User: The target is the polymerase nucleotidyl transferase domain-containing protein from Pyrodictium.

Target sequence: MGYTDLVGVTGGLAYNPYKASDIDIVVYGAHADRVYQLLVKLRREGITTPYRGVGHSWSSSDIELNRALNKERVLIGYINGFEYNVKLVPCTKPAPCIPFKTVNTRVKVRGVVRHVSPYTVPAVYKLELYKPLTLGTKSYTWVYLFSHRLRYTEILEGMAVEAKGVLEEFEGLVRLVPDHSGYVKPLYRPSSS

Starting binder: MKKIYYPMKLDDKLYAIPDDDSDIRIPLEGVDKKEIDEYLKQGYLVIIEKEGDKITVKKRKLN

In silico complex, binder last:
Amino acid sequence: MGYTDLVGVTGGLAYNPYKASDIDIVVYGAHADRVYQLLVKLRREGITTPYRGVGHSWSSSDIELNRALNKERVLIGYINGFEYNVKLVPCTKPAPCIPFKTVNTRVKVRGVVRHVSPYTVPAVYKLELYKPLTLGTKSYTWVYLFSHRLRYTEILEGMAVEAKGVLEEFEGLVRLVPDHSGYVKPLYRPSSS
Amino acid sequence: MKKIYYPMKLDDKLYAIPDDDSDIRIPLEGVDKKEIDEYLKQGYLVIIEKEGDKITVKKRKLN
């Protein structure tokens, strides 16, 4: 009944209100920023409320992360008592697959998160490392943190984290992917006031 | 002599975590969170130096 406001601005929206107690929405296309701002507005107006649950397969580190995010995140929450989640996929056509190559299956780093595309799928951050990462003869003071998982969206700008995942490289670009068997663990968030 | 740590805040409690792969966390008492928060808001990396019982909070540019 109240779901049309989340649906009505994009051409790629899909949901099924008869199938589950939860509302799972995917928004495809160029309106991701506008939909995100609508969700921010709905939260500010009290129409949605912060999430307080736990994902079924989340590690303990991911549970800690999401508790730290829940106060401010808007892609996950409640509306009229129903849990919702929203994936914002700005490309309506799959981008050409960039042939990133796995260079290490298990890398753990610590650093500070900087936003690149924090609320889209994929989510992309710049992770400024506490210690440079060495690959061959090159040294990196930052890497991308990259994820297709909703639980890794909306990580806060300036949050210190420990991240574990698969390290991938393509032509000098390096990204850490926590999606499979990895995690993102919050270390420090400055007080918001 | 000096050991380098990073700040961690969990459940409004402050810890020092070492610069290694261990899961050790050392409770920090008497350290002013406002100083750490201010450095982070200004865009600095924050490190904690311990030498015996002496604890010093330092800022470092990431660049």

Expert: Every structure and binding change here is a computational prediction, not an experimental observation.

User: What happens in the first round, with binder edits D21N and D37N?

Expert: The modelled interface deteriorates. Each edit swaps a negative charge for a neutral amide, at 21 in a loop and at 37 in helix 1. Neither design has a reliable placement on the target, so contacts cannot explain the difference. The starting binder remains the incumbent.

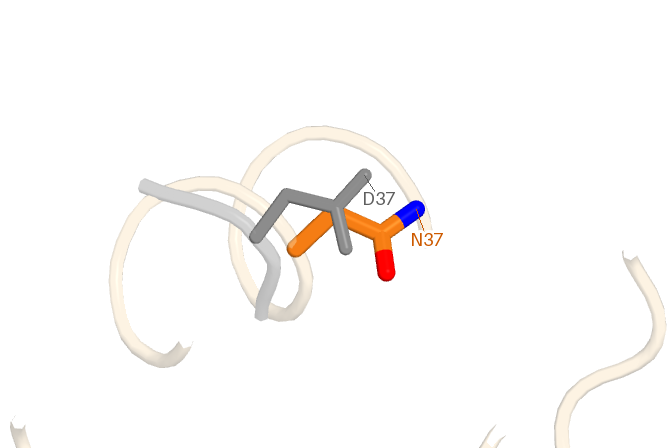
The binder's D37N edit, with the old side chain gray, the new one orange, and no target residue (blue in these close-ups) near enough to draw. Each close-up shows one of several predicted models, with close polar atoms joined by dashes; the text counts only contacts that most of the models share.

User: What about Y6S, L14Q and D37S?

Expert: Here too the modelled interface deteriorates. Large hydrophobic residues in strands 1 and 2 turn polar, and helix 1 loses a charge. The binder's position stays uncertain, leaving the cause unclear, and the edits are dropped.

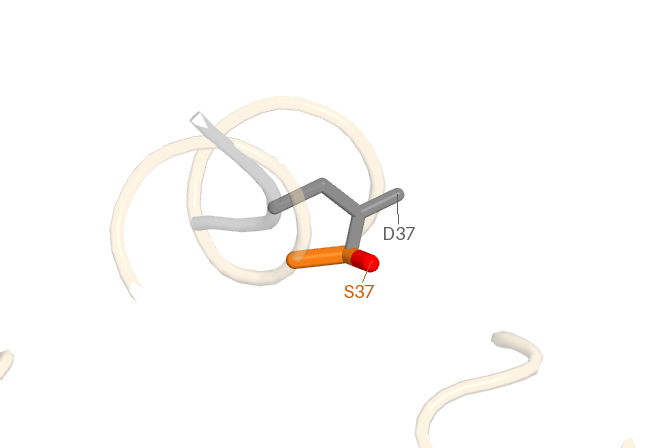
D37S, with no target residue close enough to show.

User: And D21N, D37N and L45I together?

Expert: The modelled interface improves greatly, making this the incumbent. The binder now has a well-defined pose. Its N21 hydrogen-bonds to the backbone of target K108, and its N37 hydrogen-bonds to target Y188 while resting against that ring and P190. In strand 3, I45 lies against target Y130.

Only L45I separates this from the first round, so it makes the difference in this background. Isoleucine's branching near the backbone suits strands and may present a better surface to the tyrosine.

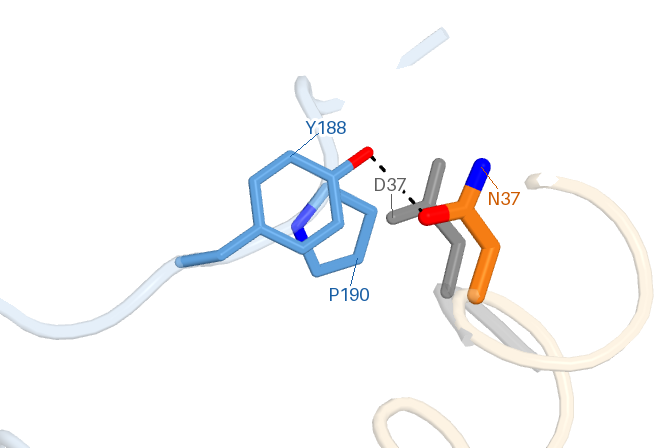
D37N beside target Y188 and P190.

User: How do K33E and L62G fare?

Expert: They improve the modelled interface and are carried forward. In helix 1, K33 only grazed target Y188, whereas E33 hydrogen-bonds to it, a natural role for a carboxylate near a hydroxyl. In the terminal loop, L62 lay against target V112, E128 and Y130, while G62 just brushes E128.

The pose also shifts. Binder K9 pairs its backbone with target L187, and binder I17 meets target R110 and L187, as binder Y6, P7 and M8 lose some earlier contacts. Neither edit can be credited alone.

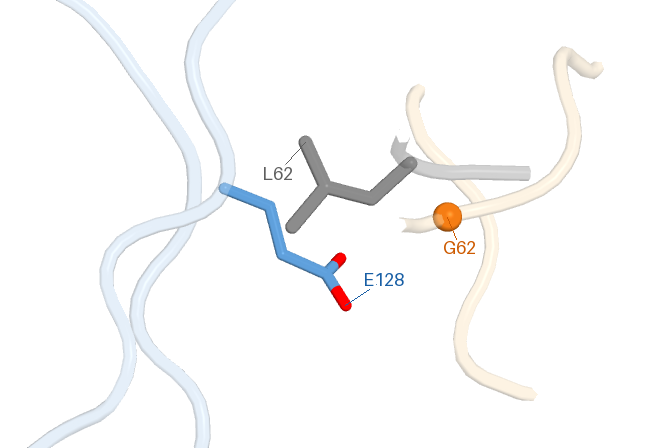
L62G near target E128.

User: What do G43E and N63Y do?

Expert: With this pair the modelled interface deteriorates, so the incumbent stays. Loop residue 43 keeps its backbone hydrogen bond to target R114, but the new glutamate sits near target E157, where like charges probably repel. At the binder's tip, N63 hydrogen-bonded to target K126, E128 and T141 and touched T141 and W142. Tyrosine keeps only the packing against T141.

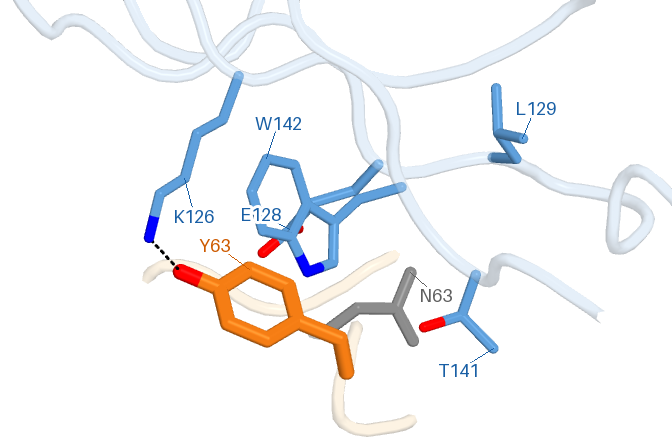
N63Y with target K126, E128, T141 and W142.

User: What follows from I17L, D19K and I45S?

Expert: A sharp deterioration of the modelled interface, with no dependable pose left. In the incumbent, strand residue I17 rests on target R110 and L187, loop residue D19 on target Y130 and K131, and I45 on target E128 and Y130. Serine offers little packing surface, lysine may be repelled by K131, and leucine changes the shape at 17. Any could contribute, and none is kept.

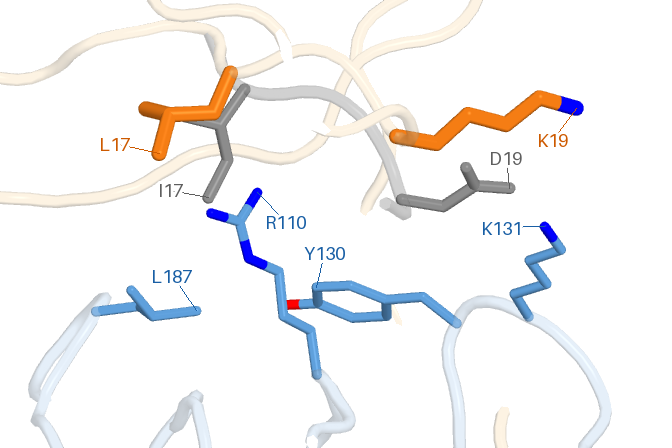
D19K and I17L with target R110, Y130, K131 and L187.

User: Suppose the edits are I17Y and K41D?

Expert: The modelled interface deteriorates badly, and the pair is discarded. Binder I17 fitted against target R110 and L187, and K41 in helix 1 hydrogen-bonded to the backbone of target S191. The variant cannot be placed reliably. Tyrosine may be too bulky at 17, and aspartate cannot donate lysine's hydrogen bond.

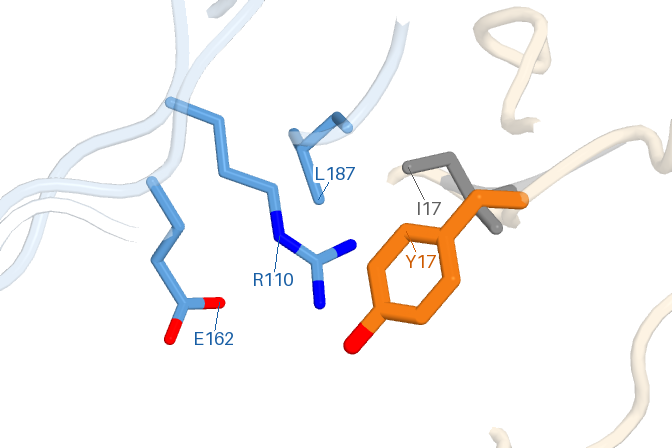
I17Y with target R110, E162 and L187.

User: How about D19N with L40F?

Expert: The modelled interface deteriorates steeply, and the incumbent stands. N19 touches target Y130 and K131 just as D19 did. In helix 1, F40 keeps leucine's contact with target Y188 and adds A160 and P190, but loses the backbone hydrogen bond to target R114.

Binder Y6 gains a bond to the backbone of target Y130, yet binder P7, S22 and Y44 lose their holds on target Y188, R110 and R114, respectively. The larger ring may nudge the binder out of position, though it is not tested alone.

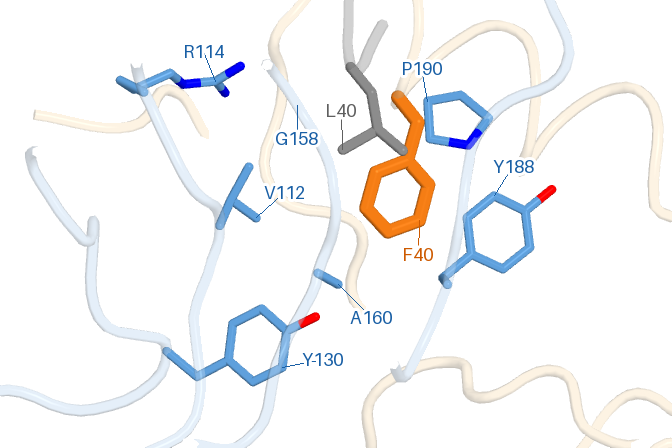
L40F among target R114, A160, Y188 and P190.

User: What is the result of K9I and N37L?

Expert: The modelled interface deteriorates severely, with the pose now uncertain, so neither edit is kept. K9, in strand 1, paired its backbone with target L187 and lay along Y188. Binder N37 hydrogen-bonded to target Y188 and the S191 backbone. Leucine is close to asparagine in size but cannot make those side-chain bonds, a plausible cost.

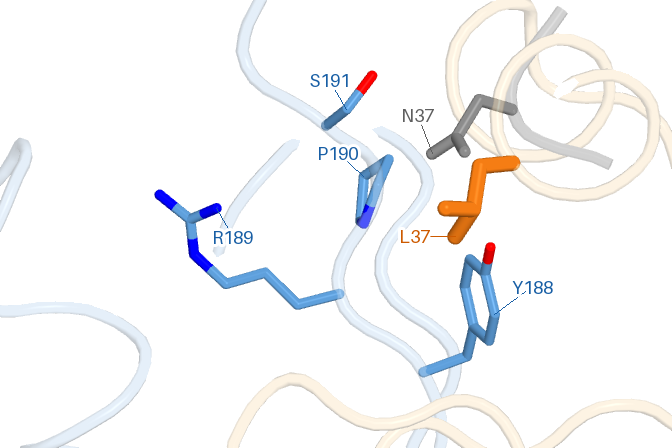
N37L with target Y188, P190 and S191.

User: And Q42K plus I45F?

Expert: These make the modelled interface deteriorate and are set aside. Position 42, in helix 1, has no lasting target contact either way. F45 adds target V112 and L129 to isoleucine's contacts with E128 and Y130. However, binder R60 loses its hydrogen bonds to the target backbone at L129 and Y130, while binder N63 picks one up at L129. The extra packing may come at R60's expense.

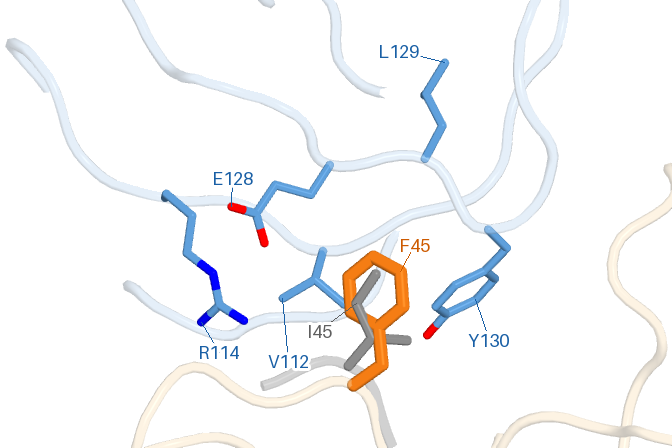
I45F with target V112, E128, L129 and Y130.

User: Where do L10A and K41P lead?

Expert: The modelled interface improves, giving a new incumbent. Position 10, in strand 1, makes no consistent target contact before or after. P41 trades lysine's bond to the target S191 backbone for packing against target P190. Binder N37 now packs against target Y188 instead of S191, and binder L40 reaches target G158. Two proline rings can form a compact nonpolar contact, which may help, though L10A could also matter.

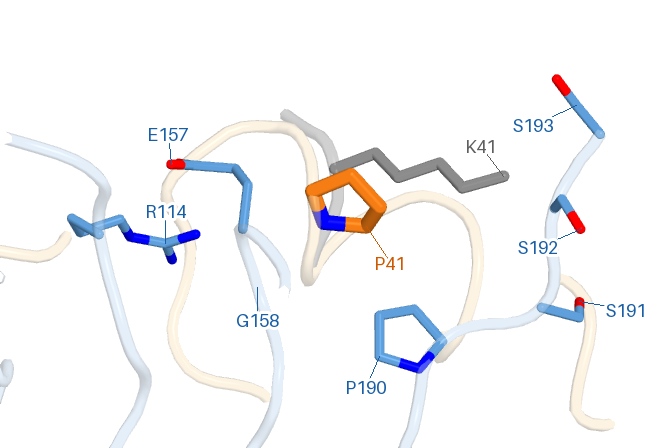
K41P near target G158, P190 and S191.

User: What comes of P18W and G43Y?

Expert: The modelled interface deteriorates markedly, and no clear pose remains. Both loop residues bonded through their backbones, P18 to target R110 and G43 to target R114. Proline and glycine have unusual backbone preferences, so large aromatic replacements may distort these loops. The incumbent is unchanged.

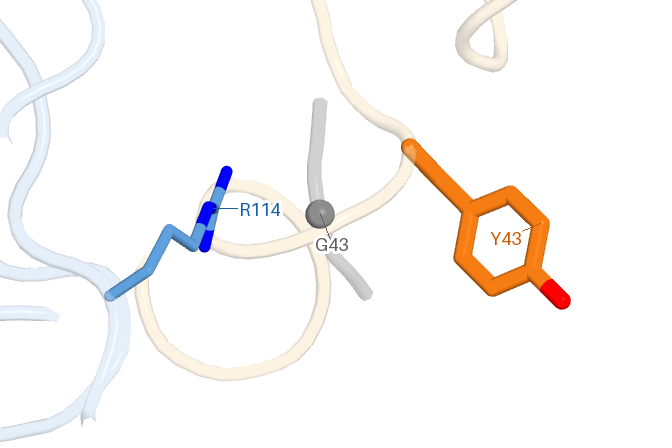
G43Y beside target R114.

User: What about K9L, N37L and P41K?

Expert: A large deterioration of the modelled interface rules them out, and the placement becomes unreliable. Binder K9 contacted target L187 and Y188, N37 bonded to target Y188 and S191, and P41 met target P190. Lysine at 41 was compatible with a defined pose earlier, so suspicion falls more on the two leucines.

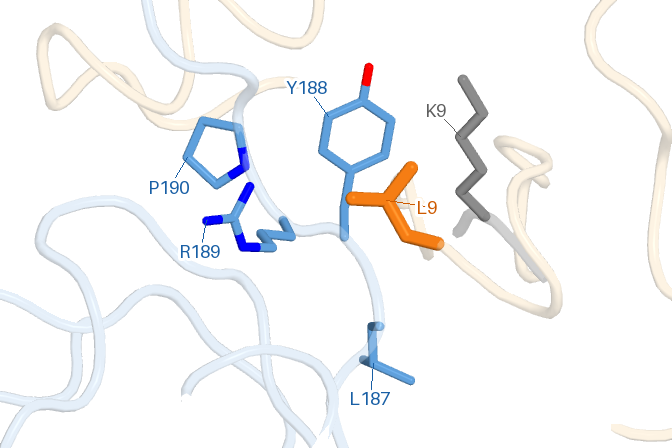
K9L with target L187, Y188 and P190.

User: How do N37V, G43W and N63W turn out?

Expert: The modelled interface deteriorates heavily, so the incumbent holds. The variant has no trustworthy pose. Valine cannot reproduce N37's bonds to target Y188 and S191. The tryptophans add bulk where the backbone of G43 bonded to target R114 and that of N63 to target K126 and E128, possibly crowding both sites.

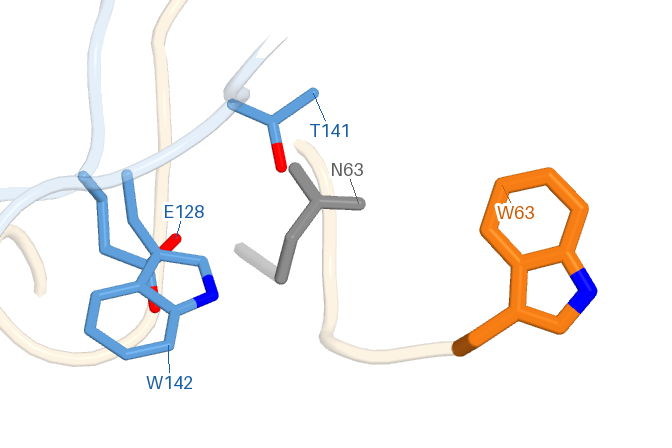
N63W with target E128, T141 and W142.

User: And N21E, N37L and P41E?

Expert: Under these edits the modelled interface deteriorates sharply, and they are dropped. Binder N21 lay against target K108, which glutamate might be expected to attract, but no reliable pose emerges to show such a pairing. Replacing N37's amide and P41's ring removes groups that met target Y188, S191 and P190, which may outweigh any attraction.

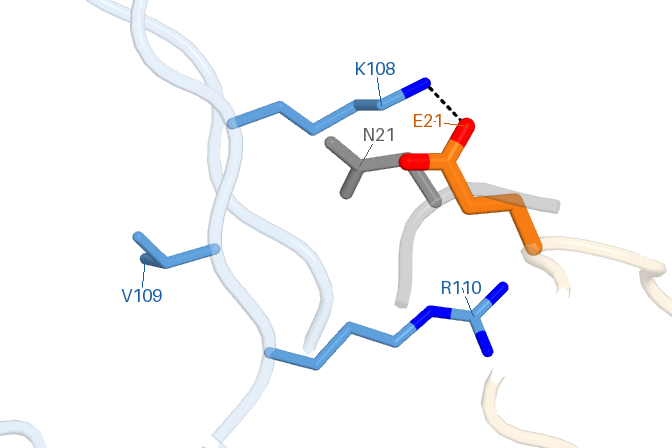
N21E near target K108, V109 and R110.

User: What happens with P18I and R60L?

Expert: The modelled interface deteriorates greatly and the binder cannot be placed with confidence, leaving the incumbent as it is. Binder R60, in strand 4, hydrogen-bonded to the target backbone at L129 and Y130, which leucine's side chain cannot do. Replacing P18 may also loosen the loop that bonds to target R110.

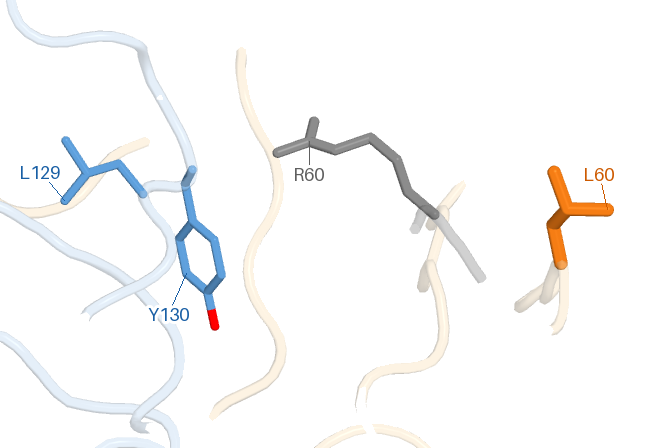
R60L beside target L129 and Y130.

User: Which design is best overall, and what does this target want?

Expert: The best carries L10A, D21N, K33E, D37N, K41P, L45I and L62G. Its modelled interface is confidently placed and greatly improved over the start.

Final binder: MKKIYYPMKADDKLYAIPDDNSDIRIPLEGVDEKEINEYLPQGYIVIIEKEGDKITVKKRKGN

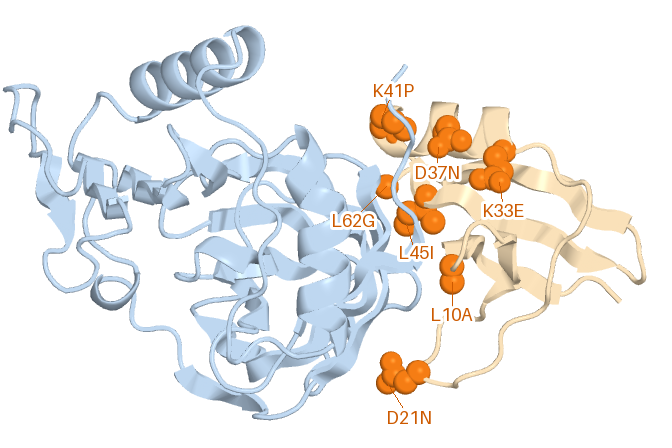
The whole final complex, with the target pale blue, the binder pale orange, and side chains that differ from the start as orange spheres.

The predictions favor surrounding target Y188 with both packing and hydrogen bonds. Binder P7, K9, L14, I36 and L40 supply packing, while E33 and N37 supply polar partners. Nearby, binder K9 pairs with the target L187 backbone, I17 rests on that leucine, and P41 meets target P190.

Against target E128 and Y130, they favor isoleucine at binder position 45, supported by R60's bonds to the target backbone and a small polar N63. Target R110 and R114 are held through the binder's backbone, which argues for preserving the loop shapes around P18 and G43.

They disfavor designs with hydrophobic replacements for binder N37 or R60, an acid at 43 near target E157, or new aromatic bulk at 17, 18, 40, 43, 45 or 63. These edits always come with others, so each warning is an inference. Overall, the predictions favor moderately sized side chains that pack while preserving neighboring hydrogen bonds.